Side-chain edits at the interface between a minibinder and a DUF1795 protein

The surface that the binder covers on its target, a DUF1795 domain-containing protein from Enterobacterales, is made up of several strands, a stretch of helix and neighbouring loops. Leucines, prolines and aromatic rings lie there among glutamines, threonines and a few charged side chains.

The target sequence is: MDKRMCRFSEGMITLPEGYSERTLNTFADPSGREPPITLSRDSLGNCNSLEEYIASQLGLLQQQTKGWRQAPCEEAELGEGLATGVMLSYDFLRPDNLRLFQKQALFTLDMEHLLIFSLSSPCEPTQADTQRFNAILQSFRIDI

The starting design, a minibinder of 63 residues, is: SYPPVLQSVKTKDGETAFADLPIDKDLKIVFAYVYFDGKVYEVDAEKERLETPEDVVNFAVAQ

Predicted structure:
């Protein structure tokens, strides 16, 4: 498969040489009851590992937020063993003094492609929220 | 209001900012908090007619 092919839900395109995808997918419950889930993409840039990337990104965010709380990182799995990555759980006070809770799973598919799945919630994620999030991760398949 | 979404967004200069954006049913941005350079910005995206996270961040950091 051409490495410059970019797939969307409606179909696919071929990117010009040297272009990179900056797609953000947002998946939302229309009722507004369930936390939204996003899928974003990035590269390691000047970082040499996923762990270095995470430390850099969270460091920037932590410096700029109040009330930072973070659980120990956990291992995450993408698909049925396609990749191993990191699960982050953290929260902080928004300027209105309500909390924003983040659960993020990050994976390197290759040296320059990060997939970042995020769940954002105004409340601590419930067991059901976490199960839905994990089900999305487990459902990931390489398009053939 | 809709639940927030936190996104990492690059500025025009390639620096990382974070945007706390509510999700509208129609995916419109109404209001945002932007975290950048040790500061938190409050952005009325509807009033300023800002349509993308990049627009919101670039507006916030431009003073």
């Amino acid at each position: 498969m051409d490495k410059r092919m970019c797939r969307f839900s409606e179909g696919m395109i071929t990117l010009p040489e040297g272009y990179s995808e900056r797609t953000l997918n947002t998946f939302a419950d229309p009722s507004g009851r369930e936390p939204p889930i996003t899928l974003s993409r990035d590269s390691l840039g000047n970082c040499n590992s996923l762990e270095e990337y995470i430390a850099s990104q969270l460091g920037l965010l932590q410096q700029q937020t109040k009330g930072w709380r973070q659980a120990p990182c956990e291992e995450a799995e993408l698909g049925e063993g396609l990749a191993t990555g990191v699960m982050l759980s953290y929260d902080f006070l928004r300027p209105d003094n309500l909390r924003l809770f983040q659960k993020q799973a990050l994976f390197t598919l290759d040296m320059e492609h990060l997939l970042i799945f995020s769940l954002s919630s105004p409340c601590e994620p419930t067991q059901a929220d976490t199960q839905r999030f994990n089900a999305i991760l487990q459902s990931f398949r390489i398009d053939i | 209001s809709y639940p927030p979404v936190l996104q990492s967004v690059k500025t025009k200069d390639g620096e990382t900012a974070f945007a706390d954006l509510p999700i509208d049913k129609d995916l419109k941005i109404v209001f945002a908090y932007v975290y950048f350079d040790g500061k938190v910005y409050e952005v009325d995206a509807e009033k300023e007619r800002l349509e993308t996270p990049e627009d919101v961040v670039n507006f916030a950091v431009a003073q």

The binder's first strand runs across target residues that include Leu24, Pro36, Phe92 and Leu100. Its second strand reaches the target helix at Leu60 and Leu61, as well as Arg94, and its third strand and the following loop meet the target around Gln64 and Pro95. Structures and outcomes are computed rather than measured, each effect coming from a comparison of predicted interfaces. Every trial makes one edit to the template, the best binder design so far, and is judged against it.

The first trial changes leucine 6 to arginine in the first strand, and predicted binding is greatly reduced. Leu6 sits among the target's Leu61, Phe92, Leu100 and Gln102, whereas the arginine variant cannot be placed on the target with confidence. This largely nonpolar pocket probably has little to offer a long, charged side chain.

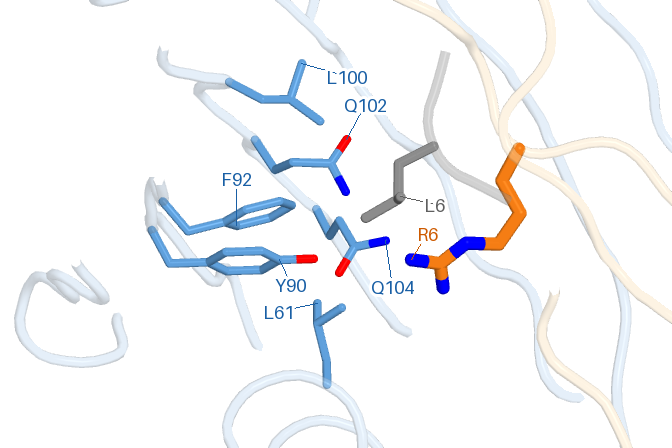
Leucine 6 to arginine, with the old side chain in gray, the new one in orange, and target residues including Leu61, Phe92, Leu100 and Gln102 in blue. The close-ups each come from a single predicted structure, whose polar contacts are dashed; some don't hold up in repeat predictions, and the text doesn't count them.

Changing tyrosine 35 to leucine, in the third strand, also reduces predicted binding sharply. The tyrosine rests against Gln64 and Thr65 of the target, and without it no reliable arrangement of the complex emerges. Leucine is hydrophobic but lacks the reach, flat ring and hydroxyl of tyrosine, any of which may matter here.

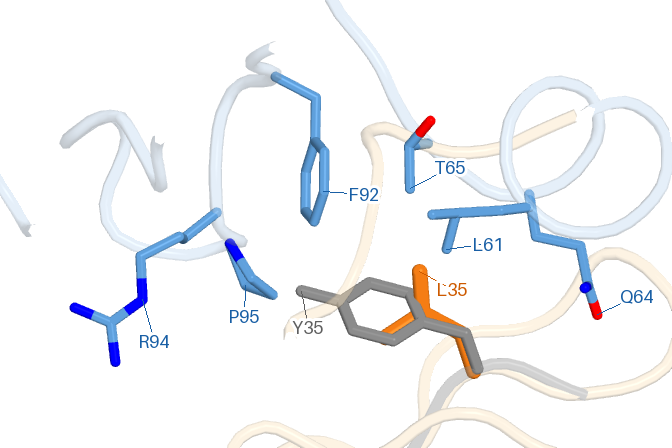
Tyrosine 35 to leucine, laid onto the earlier design's pose, near target Gln64, Thr65 and Pro95.

With glutamate 51 to aspartate, predicted binding is essentially unchanged. Neither residue makes a lasting contact with the target from this loop, so shortening the side chain while keeping its charge would seem to matter little. The edit is not kept.

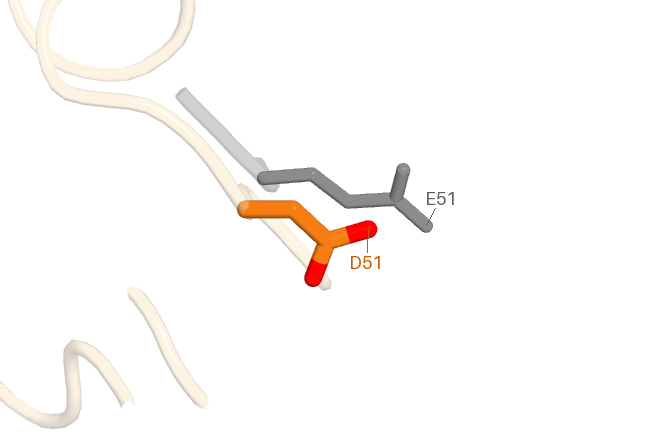
Glutamate 51 to aspartate, with no target residue near enough to draw.

The edit of aspartate 20 to alanine, in the second strand, leaves predicted binding greatly reduced. Asp20 forms a salt bridge with the target's Arg94, which a methyl group cannot do, and the variant's position on the target becomes uncertain. The charge pair plausibly helps to hold this strand in place.

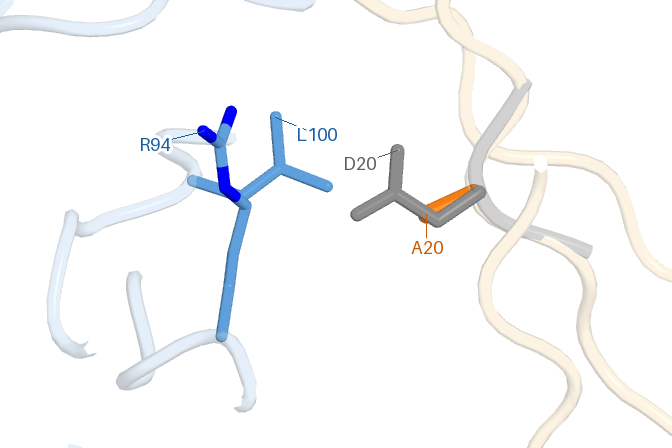
Aspartate 20 to alanine, beside target Arg94 and Leu100.

In the same strand, phenylalanine 18 to lysine brings a large reduction in predicted binding. The ring lies against Leu60 and Leu61 of the target helix, while the lysine variant yields no dependable model of the complex. A likely reason is that a broad nonpolar face gives way to a flexible chain whose charged tip prefers water.

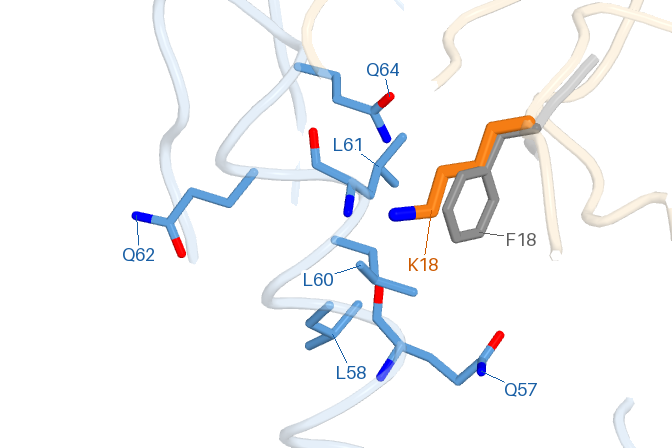
Phenylalanine 18 to lysine, laid onto the earlier design's pose, with target Gln57, Leu60, Leu61 and Gln64.

The next trial changes glutamine 7 to leucine in the first strand, and predicted binding is improved. Both side chains touch the target's Leu24, but leucine presents hydrocarbon in place of a polar amide, presumably a better match for that neighbour. The gain comes although binder Ile23 loses contact with target Pro36. Leu7 enters the template.

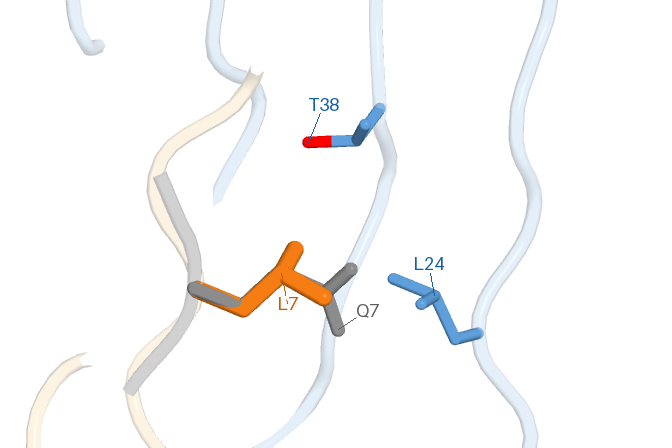
Glutamine 7 to leucine, next to target Leu24 and Thr38.

Proline 3 to serine, early in the first strand, leaves predicted binding about the same. Serine leans on the target's Pro36 as proline does, which suggests that this contact does not need a ring on the binder's side. The template keeps Pro3.

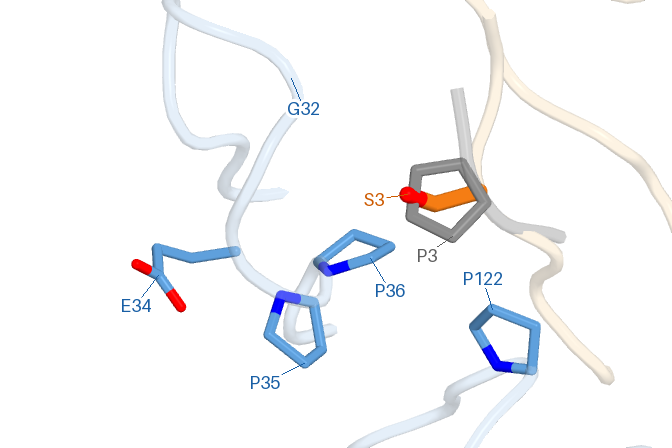
Proline 3 to serine, with target residues including Pro35, Pro36 and Pro122.

When the edit is leucine 7 to histidine, predicted binding is reduced. Histidine only grazes the target's Leu24, against which leucine sits closely, and a salt bridge gained between binder Lys10 and target Asp42 does not make up the difference. Leucine now outperforms both glutamine and histidine, pointing to a preference for an aliphatic side chain.

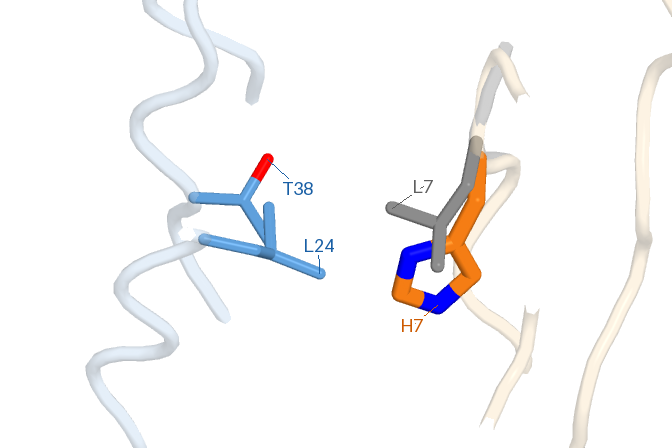
Leucine 7 to histidine, next to target Leu24 and Thr38.

Changing proline 22 to glutamate, in the second strand, improves predicted binding. Neither residue is in consistent contact with the target, and the differences appear in the first strand. Binder Leu6 gains backbone hydrogen bonds to target Gln102 and Ser120 while losing touch with Leu61, and binder Leu7 now also meets target Thr38. Proline restricts the backbone and lacks an amide hydrogen, so its removal may let the strands settle more favourably. Glu22 is carried forward.

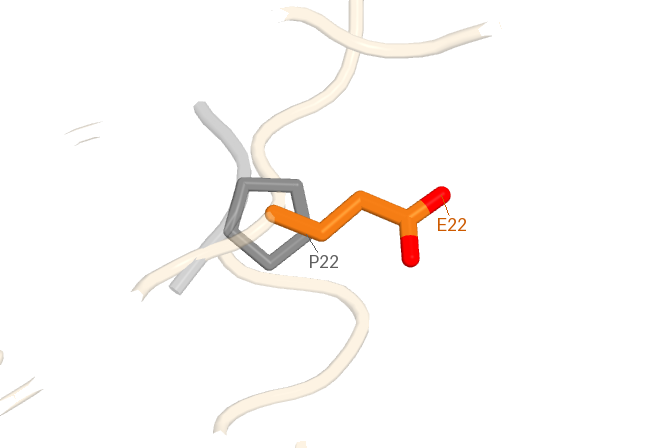
Proline 22 to glutamate, with no target residue within drawing distance.

After the edit of serine 8 to glutamine, in the first strand, predicted binding is reduced. Serine makes a hydrogen bond to the target's Gln57. Glutamine keeps that bond, presses against the same residue and adds hydrogen bonds to target Asp42 and Tyr53. These contacts do not explain the loss, and they show that a better-connected side chain need not make a better design.

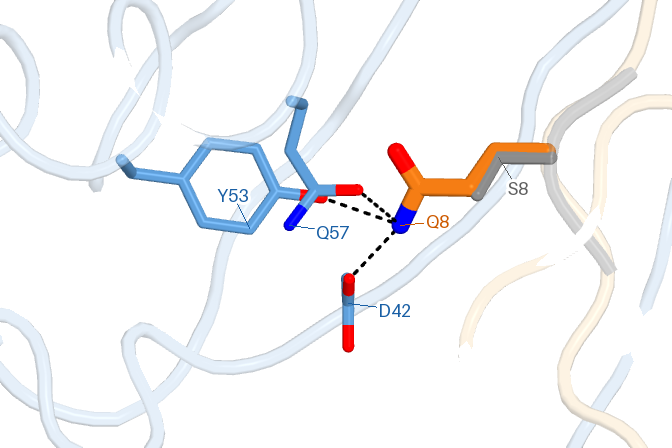
Serine 8 to glutamine, among target Asp42, Tyr53 and Gln57.

Aspartate 20 to glutamine reduces predicted binding. Glutamine still touches the target's Arg94 and Leu100, but its neutral amide cannot form the salt bridge. Binder Pro4 also parts from target Pro122, and binder Leu6 loses its contact with target Leu100 and its backbone bond to Gln102, although binder Tyr2 picks up target Asp29. Together with the alanine result, this suggests that the negative charge matters at position 20.

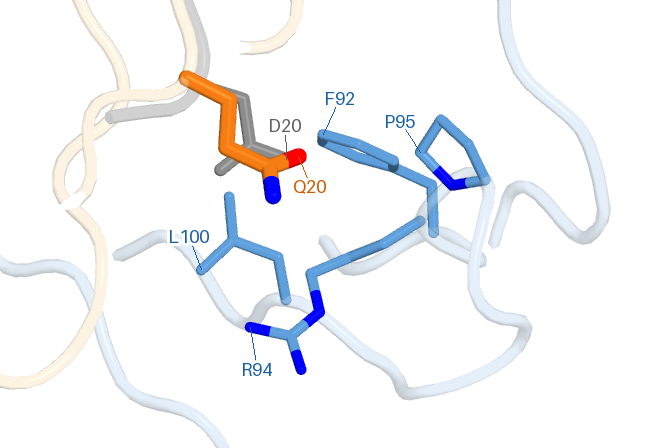
Aspartate 20 to glutamine, with target Phe92, Arg94, Pro95 and Leu100.

The following trial changes phenylalanine 18 to tyrosine, and predicted binding is reduced. Tyrosine stays on the target's Leu61 and forms a hydrogen bond to the backbone of Gln57, but it leaves Leu60, and binder Ser8 loses its own bond to Gln57. Accommodating the added hydroxyl appears to cost more than the new bond returns.

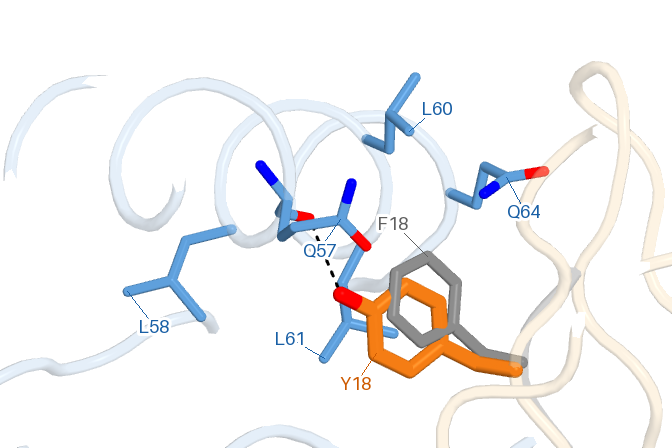
Phenylalanine 18 to tyrosine, with target residues including Gln57, Leu60 and Leu61.

For leucine 27 to glycine, in a loop, predicted binding is effectively unchanged. The leucine only brushes the target's Thr26 and Ala28, and glycine makes no persistent contact, so there is apparently little to lose in this template. Leu27 stays.

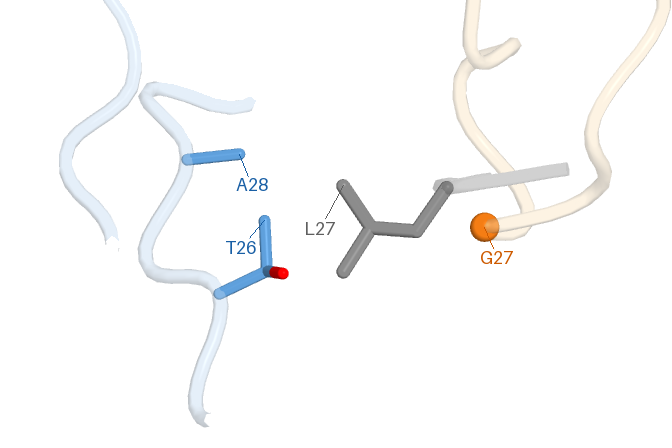
Leucine 27 to glycine, near target Thr26 and Ala28.

With phenylalanine 18 to aspartate, predicted binding is reduced. Aspartate touches the target's Leu61 but not Leu60, which also loses binder Thr16, and the bond from binder Ser8 to target Gln57 disappears. New contacts from binder Tyr2 to the backbone of target Pro30, and from binder Tyr35 to target Leu61, do not compensate. Lysine, tyrosine and aspartate all add polarity where the helix seems to favour a plain hydrophobic ring.

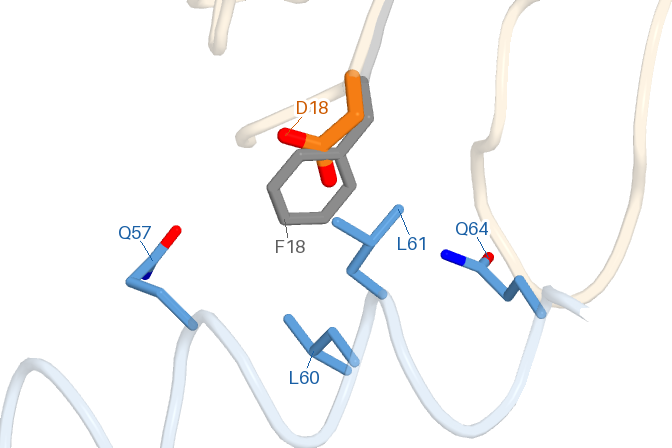
Phenylalanine 18 to aspartate, beside target Gln57, Leu60, Leu61 and Gln64.

In the binder's helix, glutamate 54 to phenylalanine reduces predicted binding. Glutamate makes only marginal contact with the target's Arg22, and phenylalanine finds no regular partner. The loss of a weak electrostatic attraction, or the exposure of a hydrophobic ring, could contribute, but the contacts are too slight to settle the cause.

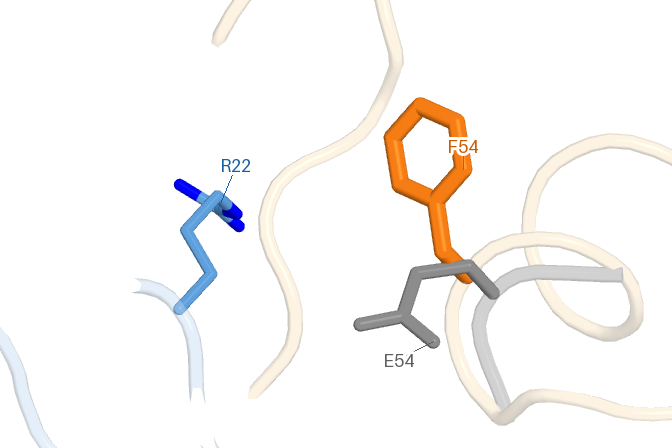
Glutamate 54 to phenylalanine, with target Arg22.

Glycine 38 to glutamine, in the loop after the third strand, makes no appreciable difference to predicted binding. Both residues form a backbone hydrogen bond with the target's Gln64, which probably explains why a side chain can be added to so little effect. The template retains glycine.

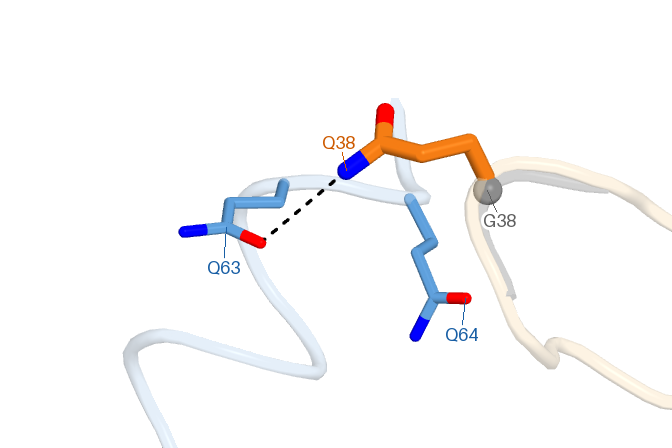
Glycine 38 to glutamine, near target Gln63 and Gln64.

The edit of leucine 6 to threonine greatly reduces predicted binding. Leucine nestles against the target's Phe92, Leu100 and Gln102, with backbone hydrogen bonds to Gln102 and Ser120, whereas threonine scarcely reaches any of them. Binder Pro4 loses target Pro122, and the variant is not rescued by binder Tyr2 meeting target Asp29 or by a salt bridge from binder Glu22 to target Arg94. Since short, polar threonine and long, charged arginine both fare badly, the pocket seems to need nonpolar bulk of about leucine's size.

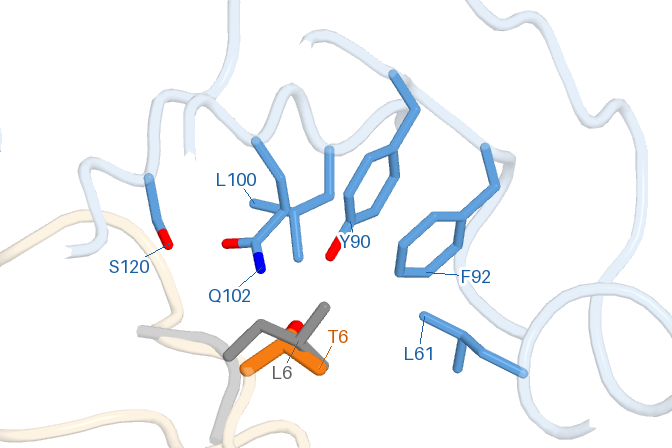
Leucine 6 to threonine, with target residues including Phe92, Leu100, Gln102 and Ser120.

Changing tyrosine 33 to arginine, in the third strand, leaves predicted binding roughly unchanged. Arginine preserves the packing against the target's Arg94 and Pro95 and adds a salt bridge to Asp96. It also brings a positive charge close to Arg94, and a salt bridge that the template now has between binder Lys10 and target Asp42 is lost. Gains and losses may cancel, and the edit is not adopted.

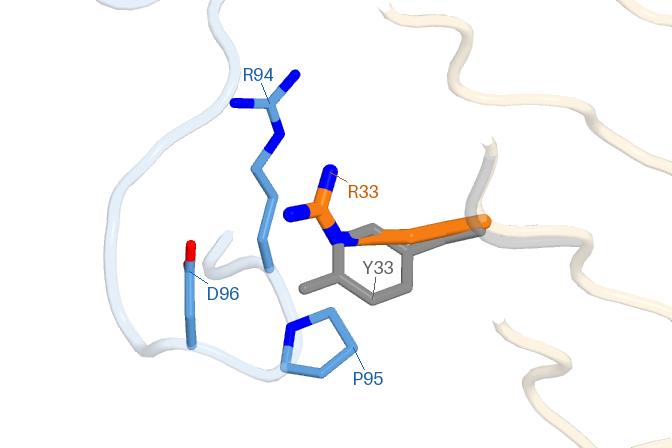
Tyrosine 33 to arginine, beside target Arg94, Pro95 and Asp96.

Proline 3 to serine is tried again, now on the template containing Glu22, and predicted binding is improved. Either residue rests on the target's Pro36. Elsewhere, binder Glu22 gains a salt bridge with target Arg94 and binder Leu27 settles onto target Thr26, while binder Lys10 loses its bridge to target Asp42. The same edit is neutral on the earlier template, which differs only in having Pro22, so its benefit appears to depend on position 22. Ser3 is kept.

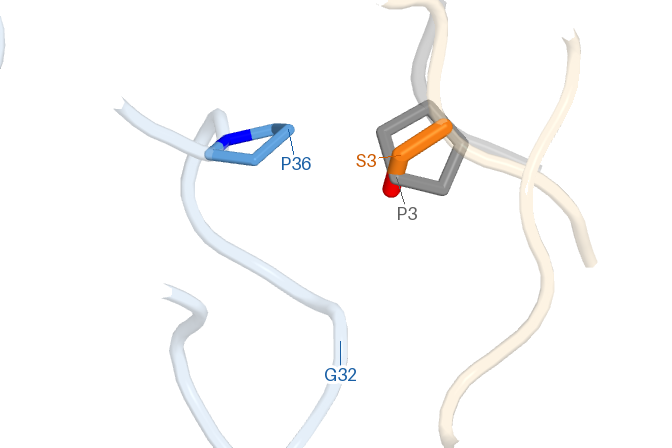
Proline 3 to serine, near target Gly32 and Pro36.

The best design overall combines glutamine 7 to leucine, proline 22 to glutamate and proline 3 to serine, and its predicted binding is greatly improved over the start, with a confidently modelled interface.

Its sequence is: SYSPVLLSVKTKDGETAFADLEIDKDLKIVFAYVYFDGKVYEVDAEKERLETPEDVVNFAVAQ

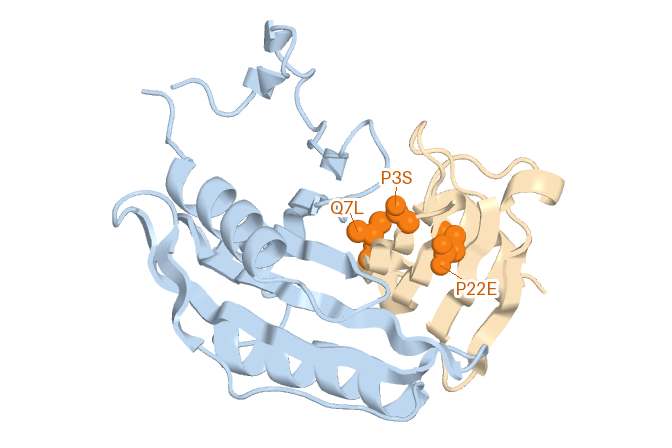
The whole final complex, with the target in pale blue, the binder in pale orange, and the changed side chains Ser3, Leu7 and Glu22 as orange spheres.

Against this target, the predictions favour an interface carried by binder positions 6, 18, 20 and 35. Position 6 is best served by leucine, with its side chain against target Phe92 and Leu100 and with backbone bonds to Gln102 and Ser120. Position 18 favours phenylalanine over target Leu60 and Leu61, position 20 a negatively charged aspartate facing target Arg94, and position 35 a tyrosine against target Gln64 and Thr65, although leucine is the only alternative tried there.

Around these, the predictions favour leucine at position 7 beside target Leu24 and Thr38, and a small serine at position 8 bonded to target Gln57. They prefer glutamate to proline at position 22 and, with that in place, serine to proline at position 3, a combination in which both Asp20 and Glu22 of the binder pair with target Arg94. Binder positions 27, 33, 38 and 51 each tolerate the one substitution tried. The changes to avoid, as modelled, are added polarity or charge at positions 6, 7 and 18, loss of the charge at 20, leucine at 35, glutamine at 8 and phenylalanine at 54, even where the edit brings new hydrogen bonds.